The target is the plasmid stabilization system protein ParE from Rhizobiaceae.

Target sequence: MSVGRSPAIKRRRVAYTTTARADLRAIHRHIAHQDPPAADRFILDVHAKMLHLADLGLTGIDRHEVSPGLRSFAYRDRAVYFRLTDSHLHIIRILHGRQSLSPDDFTESET

Starting nanobody, numbered sequentially along the chain: DVQLQASGGGSVQAGGSLRLSCVASQNIDIFGMKGWYRQVPGSQRERVALIFDKLTFYAGSVEGRFTISRDNAKNSIYLQMNNLKPEDSAVYYCRADGLRDYWGQGTQVTVSS

Folding the sequences together gives this model.
């Protein structure tokens, strides 16, 4: 059996799930009510951080206690939850940092 | 650096349609938000439509009439403008905002009543 880990950096592409996109839209709408440019900057900043993690092969914080394979990265008063494959960083949810978590918050339905 | 070339403007009567195009010199998809802004002389640029991933955002005055889209293979974004009104007359600029902020040169849209 060969070791599956590369010796240096495992670069990944960033992808958003349907629920992650819904979270972004809701956050953007909330901020834009008072400050539309700040709403745009929030989305850009989160995306830039996730691209940085993906490009550098960083894996965030292990959150297996919530759901198998789940990871997180804190940004301002939010937490970005994601899962990793060899090729992708899949953003699952973007929730308030103090929000109670359930495994059901991170389940994808195939239809 | 990235250069953005906007095109597709012109003159049209109210109720008509136009499609704006913005071609980037490099792939800009992975760097952030792309969009269209417009400006009437003497006013600040107004945000019209933005696209980020599969998310789209519109100014209230154009929602339901304008549609932003992109074609990654052509490094392009588009603005389909339907049911145009005289108040839509402006210079339209495309923007790619990410690690760096890039603007196209603008394309004039004139809607006559």
């Amino acid at each position: 059996m060969s070791v599956g880990r590369s010796p240096a950096i495992k670069r990944r592409r960033v992808a958003y799930t349907t629920t992650a996109r819904a979270d972004l839209r809701a956050i953007h709408r909330h901020i834009a009510h008072q400050d539309p440019p700040a709403a745009d900057r929030f989305i850009l900043d989160v995306h830039a951080k996730m691209l940085h993690l993906a490009d550098l092969g960083l894996t965030g914080i292990d959150r297996h206690e919530v759901s198998p394979g789940l990871r997180s990265f804190a940004y301002r008063d939010r937490a970005v939850y994601f899962r990793l494959t060899d090729s992708h960083l899949h953003i699952i949810r973007i929730l308030h940092g103090r929000q109670s978590l359930s495994p059901d918050d991170f389940t994808e339905s195939e239809t | 650096d990235v250069q953005l070339q906007a095109s597709g403007g012109g003159s049209v009567q109210a109720g008509g349609s136009l499609r704006l195009s913005c071609v980037a010199s490099q792939n800009i998809d992975i760097f952030g938000m792309k969009g269209w802004y417009r400006q009437v002389p003497g006013s600040q640029r107004e945000r019209v439509a933005l696209i980020f991933d599969k998310l789209t955002f519109y100014a209230g005055s154009v929602e339901g009439r304008f549609t932003i889209s992109r074609d990654n293979a052509k490094n392009s974004i588009y603005l389909q403008m339907n049911n145009l009104k005289p108040e839509d007359s402006a210079v339209y600029y495309c923007r790619a905002d990410g690690l760096r902020d890039y603007w196209g040169q603008g394309t004039q849209v004139t809607v006559s009543s």

Nothing here was measured: all structures and outcomes are computed predictions.

## Trial 1: Position 57

Relative to the starting design, the first parent, mutating CDR2 phenylalanine 57 to leucine makes the predicted interaction much weaker. Phe57 rests against the target's His28 and Ile43, whereas the variant has no reliable pose. The smaller leucine probably cannot replace the ring's broad face.

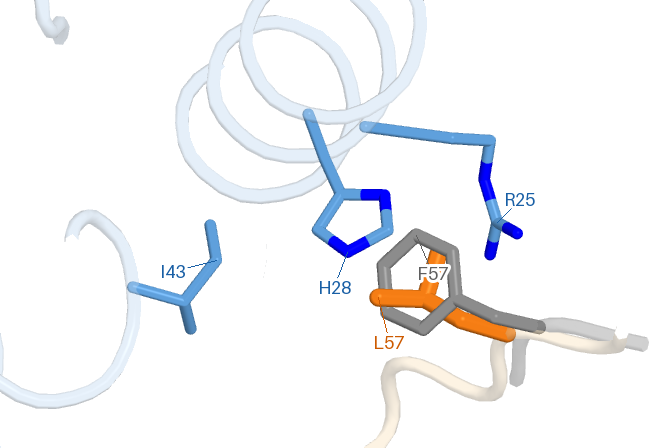
Phenylalanine 57 to leucine, with the old side chain gray, the new one orange, and target Arg25, His28 and Ile43 blue. These views use one predicted model apiece and draw its polar contacts as dashes; the description keeps to bonds found in a majority of the models.

## Trial 2: Position 97

The CDR3 variant aspartate 97 to phenylalanine shows improved predicted binding and becomes the parent. Asp97 touches the target's Leu44; Phe97 keeps that contact and reaches Ala48. A hydrophobic ring plausibly suits this nonpolar patch better than a carboxylate.

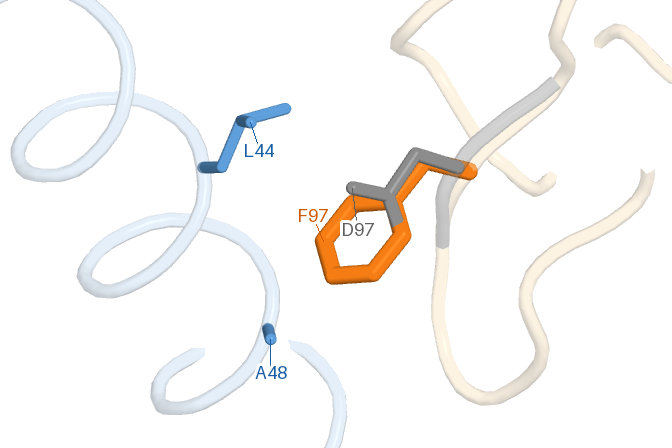
Aspartate 97 to phenylalanine, beside target Leu44 and Ala48.

## Trial 3: Positions 53 and 57

Mutating aspartate 53 to asparagine and phenylalanine 57 to tyrosine, both in CDR2, seems to hurt predicted binding badly. In the parent, Asp53 forms a salt bridge with target Arg21, and Phe57 lies against target Arg25, His28 and Ile43. The variant cannot be placed with confidence; the lost charge, the added hydroxyl or both could be responsible.

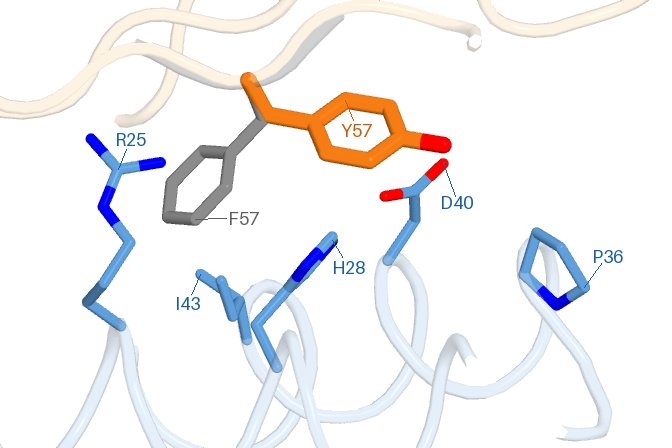
Phenylalanine 57 to tyrosine, overlaid on the parent's pose near target Arg25, His28 and Ile43.

## Trial 4: Positions 33 and 57

With methionine 33 to valine in CDR1 and phenylalanine 57 to lysine, the design is predicted to fare far worse than the parent. Both original side chains touch target Ile43, and Met33 also meets target Leu44. No dependable pose emerges, perhaps because a short side chain and a charged one cover this hydrophobic surface poorly.

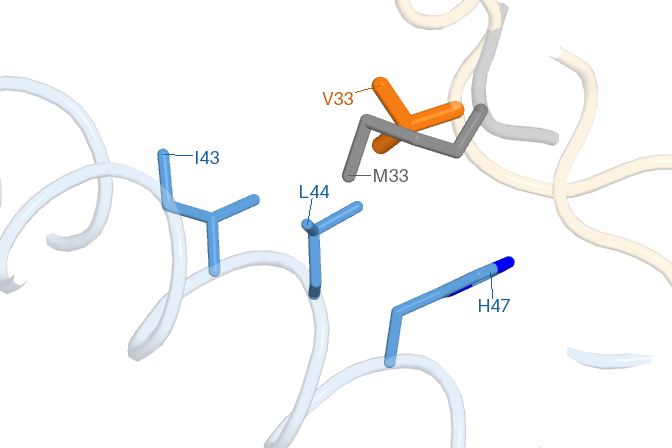
Methionine 33 to valine, overlaid on the parent's pose near target Ile43, Leu44 and His47.

## Trial 5: Position 57

Relative to the parent, which now carries Phe97, phenylalanine 57 to leucine weakens the predicted interaction. Leu57 keeps target His28 but loses Arg25 and Ile43. The binder's Leu50 and Leu55 also lose contact with target Asp40 and Arg21, respectively. The ring appears to span neighbors that leucine cannot reach together.

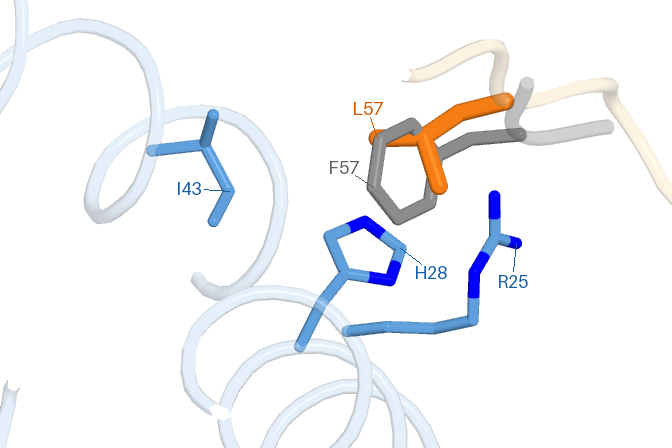
Phenylalanine 57 to leucine, beside target Arg25, His28 and Ile43.

## Trial 6: Position 54

The CDR2 variant lysine 54 to asparagine shows sharply reduced predicted binding. Lys54 lies against target Arg21 despite their like charges, while Asn54 only grazes it. Packing by lysine's long aliphatic stem may be worth more than the repulsion costs.

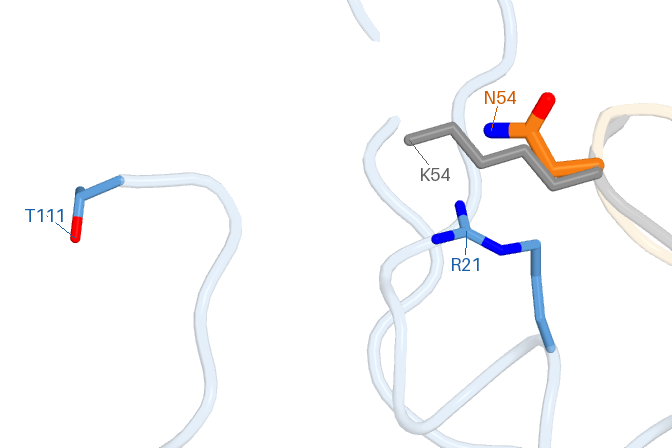
Lysine 54 to asparagine, with target Arg21 and Thr111.

## Trial 7: Position 53

Aspartate 53 to glutamine seems not to matter for predicted binding, and the parent stays. Gln53 gives up the salt bridge to target Arg21 and settles against target Tyr16. Elsewhere, the binder's Lys54 gains a hydrogen bond to the backbone of target Thr111, and Met33 replaces Leu50 against target Asp40. The salt bridge looks dispensable, or else the new contacts offset its loss.

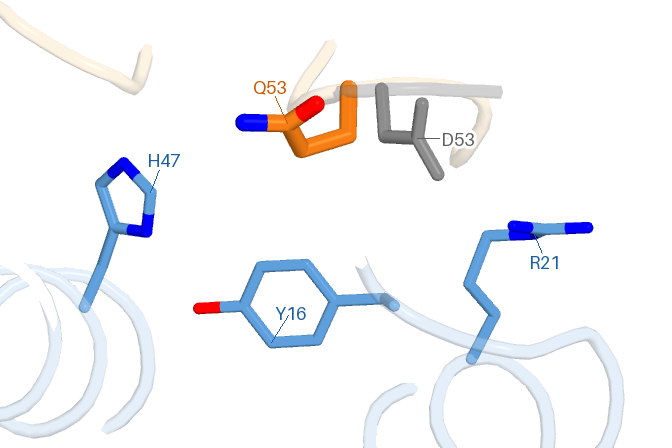
Aspartate 53 to glutamine, among target Tyr16, Arg21 and His47.

## Trial 8: Positions 30 and 32

With isoleucine 30 to arginine and glycine 32 to tryptophan in CDR1, the design is predicted to bind better, and both mutations carry forward. Gly32 scarcely reaches target His47, whereas Trp32 spreads over Leu44, His47, Ala48 and Leu51. Position 30 makes no lasting contact before or after. The large indole covering a mostly nonpolar helix face is the likelier cause, though it is not tested alone.

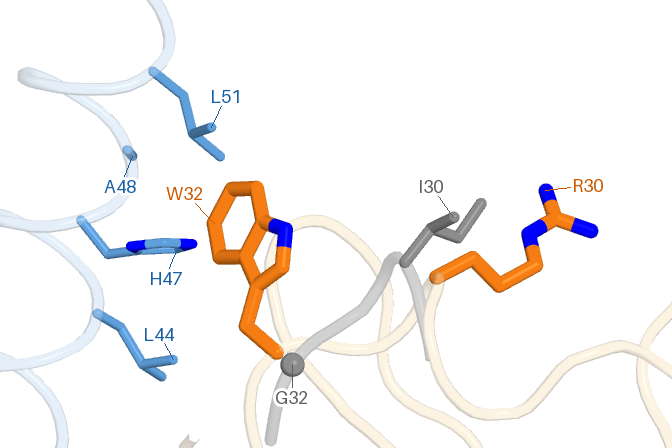
Glycine 32 to tryptophan and isoleucine 30 to arginine, with target Leu44, His47, Ala48 and Leu51.

## Trial 9: Positions 55 and 56

Relative to the parent, leucine 55 to phenylalanine with threonine 56 to valine in CDR2 makes the predicted interaction much weaker. Leu55 nestles among target Arg21, Leu24 and Arg25, and Thr56 hydrogen-bonds to Arg25 through its backbone. The variant's pose is uncertain. Valine retains the backbone groups, so crowding by the ring is plausible, but the lost hydroxyl could also matter.

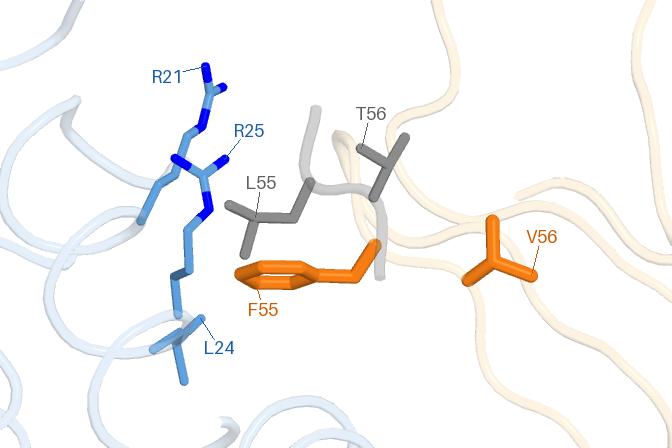
Leucine 55 to phenylalanine and threonine 56 to valine, beside target Arg21, Leu24 and Arg25.

## Trial 10: Positions 52 and 55

The CDR2 variant combining phenylalanine 52 to histidine and leucine 55 to tyrosine shows greatly reduced predicted binding. Phe52 sits among target Tyr16, Ile43 and His47, and the variant finds no reliable pose. Histidine may be too polar for that site, or tyrosine too bulky for leucine's place.

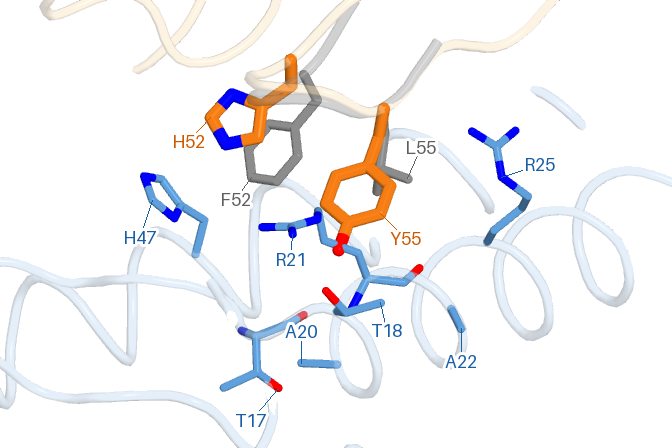
Phenylalanine 52 to histidine and leucine 55 to tyrosine, overlaid on the parent's pose near target Arg21, Arg25 and His47.

## Trial 11: Positions 52 and 98

Phenylalanine 52 to methionine, with glycine 98 to arginine in CDR3, seems to hurt predicted binding severely, leaving no trustworthy pose. Methionine is hydrophobic but lacks the flat ring that meets target Tyr16 and His47. Arginine also adds bulk and charge where Gly98 just brushes target Leu44, so either mutation could be at fault.

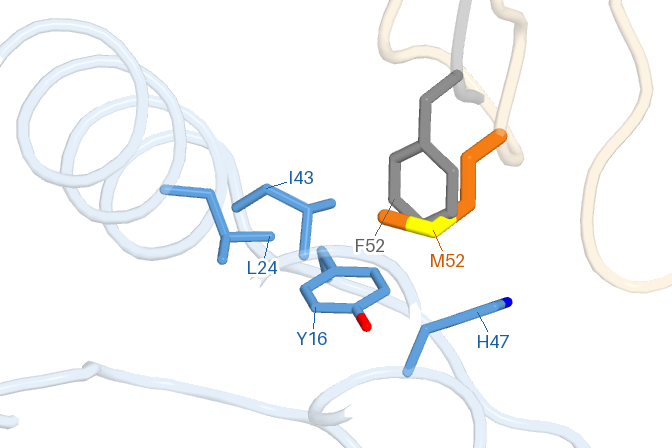
Phenylalanine 52 to methionine, among target Tyr16, Leu24, Ile43 and His47.

## Trial 12: Positions 33 and 52

With methionine 33 to leucine and phenylalanine 52 to serine, the predicted outcome is far worse than the parent's. Met33 lies along target Asp40, Ile43 and Leu44, and the variant cannot be positioned reliably. Serine probably leaves the site of Phe52 unfilled, though leucine's branching may contribute.

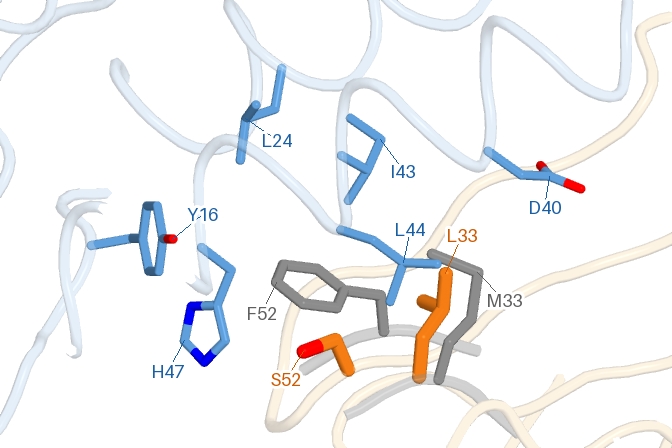
Methionine 33 to leucine and phenylalanine 52 to serine, near target Tyr16, Ile43, Leu44 and His47.

## Trial 13: Positions 99 and 101

Relative to the parent, leucine 99 to tyrosine with aspartate 101 to serine in CDR3 strengthens the predicted interaction, and this variant becomes the parent. Neither position touches the target consistently, before or after. The binder's Leu50 regains target Asp40, while Trp32 loses target Leu44 and Met33 loses target Asp40 and Ile43. These contacts do not explain the gain.

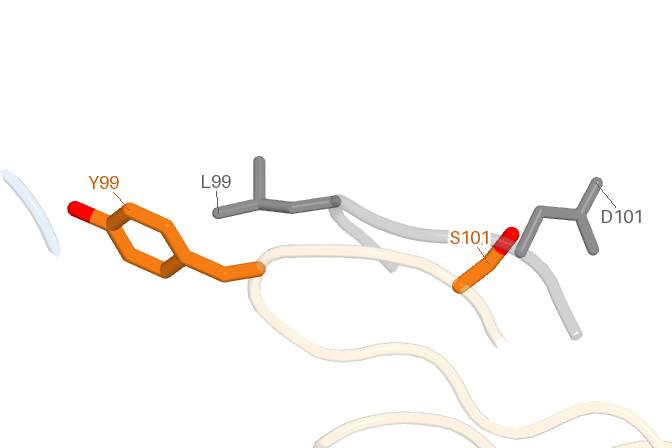
Leucine 99 to tyrosine and aspartate 101 to serine, with no target residue close enough to draw.

## Trial 14: Positions 98 and 100

The CDR3 variant with glycine 98 to asparagine and arginine 100 to asparagine shows essentially unchanged predicted binding, so the parent stays. Neither original residue holds a steady contact, and Asn98 only skims target Leu44. The contact shifts of trial 13 reverse and the binder's Asp53 loses its salt bridge, again suggesting that the bridge is not essential.

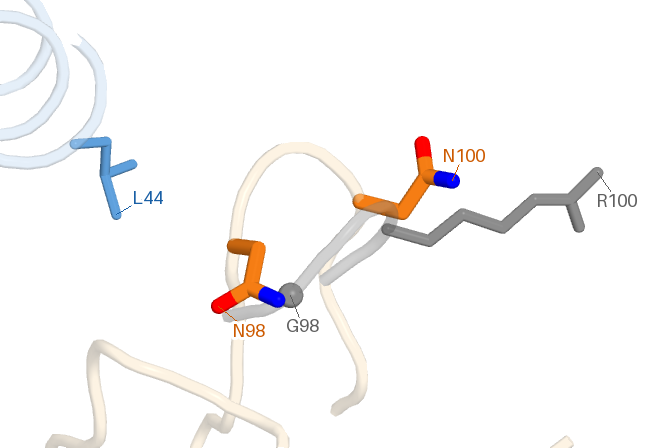
Glycine 98 to asparagine and arginine 100 to asparagine, near target Leu44.

## Trial 15: Positions 55 and 56

Leucine 55 to glutamate with threonine 56 to tryptophan seems to hurt predicted binding greatly. The parent's contacts with target Arg21, Leu24 and Arg25 give way to an uncertain pose. Despite the nearby arginines, glutamate may sit poorly against Leu24, and tryptophan may crowd the loop.

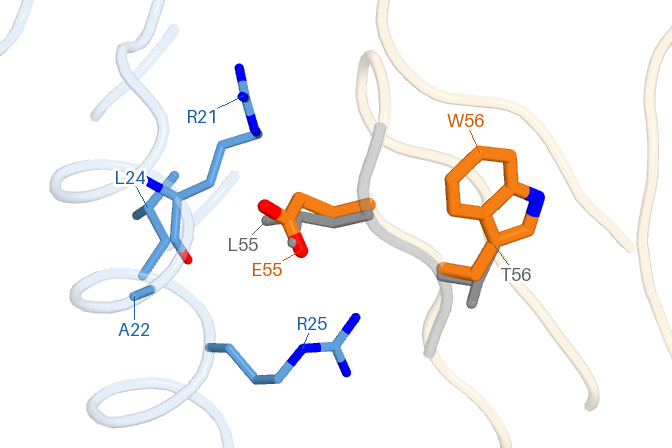
Leucine 55 to glutamate and threonine 56 to tryptophan, overlaid on the parent's pose near target Arg21, Leu24 and Arg25.

## Trial 16: Positions 29 and 98

With aspartate 29 to serine in CDR1 and glycine 98 to asparagine, the design is predicted to be about equivalent to the parent, which is retained. Position 29 has no stable contact in either form, Asn98 grazes target Leu44, and the other contacts shift as in trial 14. Both positions appear peripheral.

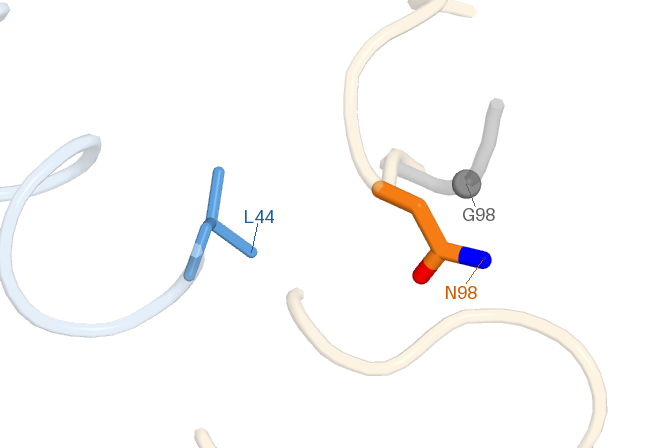
Glycine 98 to asparagine, beside target Leu44.

## Trial 17: Position 28

Relative to the parent, isoleucine 28 to leucine in CDR1 makes the predicted interaction neither stronger nor weaker and is not kept. Neither side chain engages the target steadily, so this conservative swap probably has little to disturb.

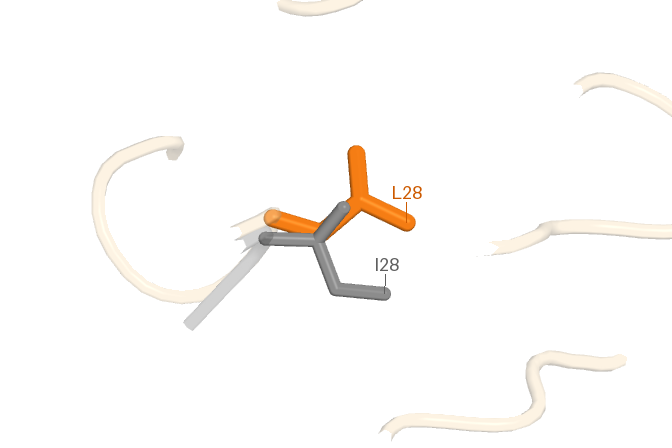
Isoleucine 28 to leucine, with no target residue within drawing range.

## Trial 18: Position 100

The variant arginine 100 to asparagine shows about the same predicted binding, and the parent stands. Neither residue makes a persistent contact. The binder's Lys54 picks up a hydrogen bond to the backbone of target Thr111, without evident benefit.

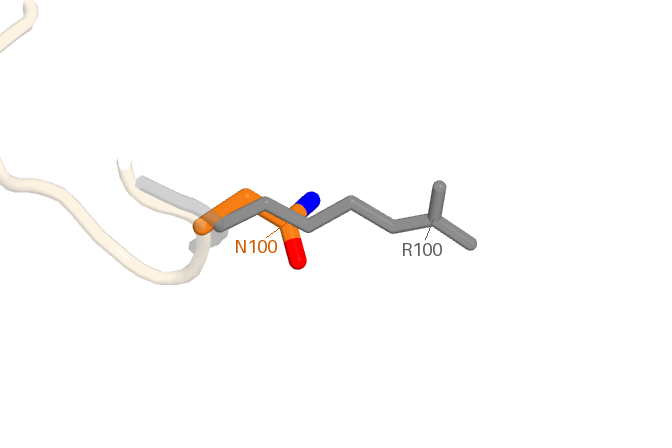
Arginine 100 to asparagine, with no target residue near enough to show.

## What the predictions favor

The best design comes from trial 13 and carries Arg30, Trp32, Phe97, Tyr99 and Ser101. It has a confidently modelled interface and is predicted to bind far better than the start.

Final sequence: DVQLQASGGGSVQAGGSLRLSCVASQNIDRFWMKGWYRQVPGSQRERVALIFDKLTFYAGSVEGRFTISRDNAKNSIYLQMNNLKPEDSAVYYCRAFGYRSYWGQGTQVTVSS

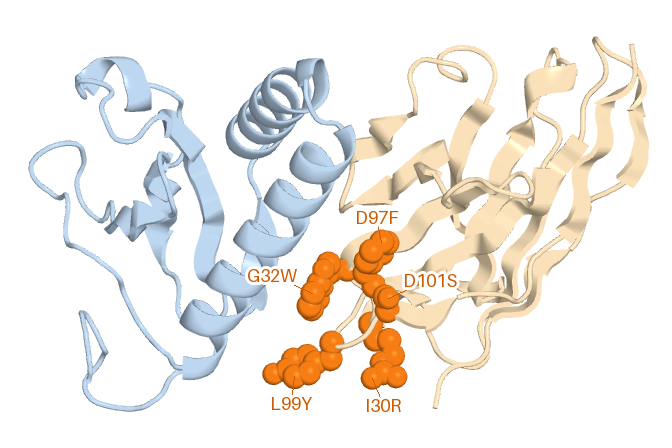
The final complex, with the target pale blue, the binder pale orange and the mutated side chains as orange spheres.

The predictions favor large hydrophobic side chains along the target helix bearing Leu44, His47 and Leu51. The binder's Phe97 and Met33 cover the first, and Trp32 the other two. Of the gains, only that of Phe97 is isolated; Arg30 accompanies Trp32, and the benefit of Tyr99 with Ser101 remains unexplained.

They also favor conserving CDR2: Phe57 against target His28 and Ile43, long-chained Lys54 against Arg21, Phe52 among Tyr16, Leu24, Ile43 and His47, Leu55 against Arg21 and Leu24, and the Thr56 backbone bonded to Arg25. Target Asp40 meets the binder's Leu50 and forms a salt bridge with framework Arg47, neither of which is tested.

Avoid leucine at binder position 57 and asparagine at 54, each predicted to weaken binding alone. Treat substitutions at 33, 52, 55 and 56 as risky, although all were tried only in pairs. Position 53 accepts glutamine, and the conservative or small polar substitutions at 28, 29, 98 and 100 make little predicted difference.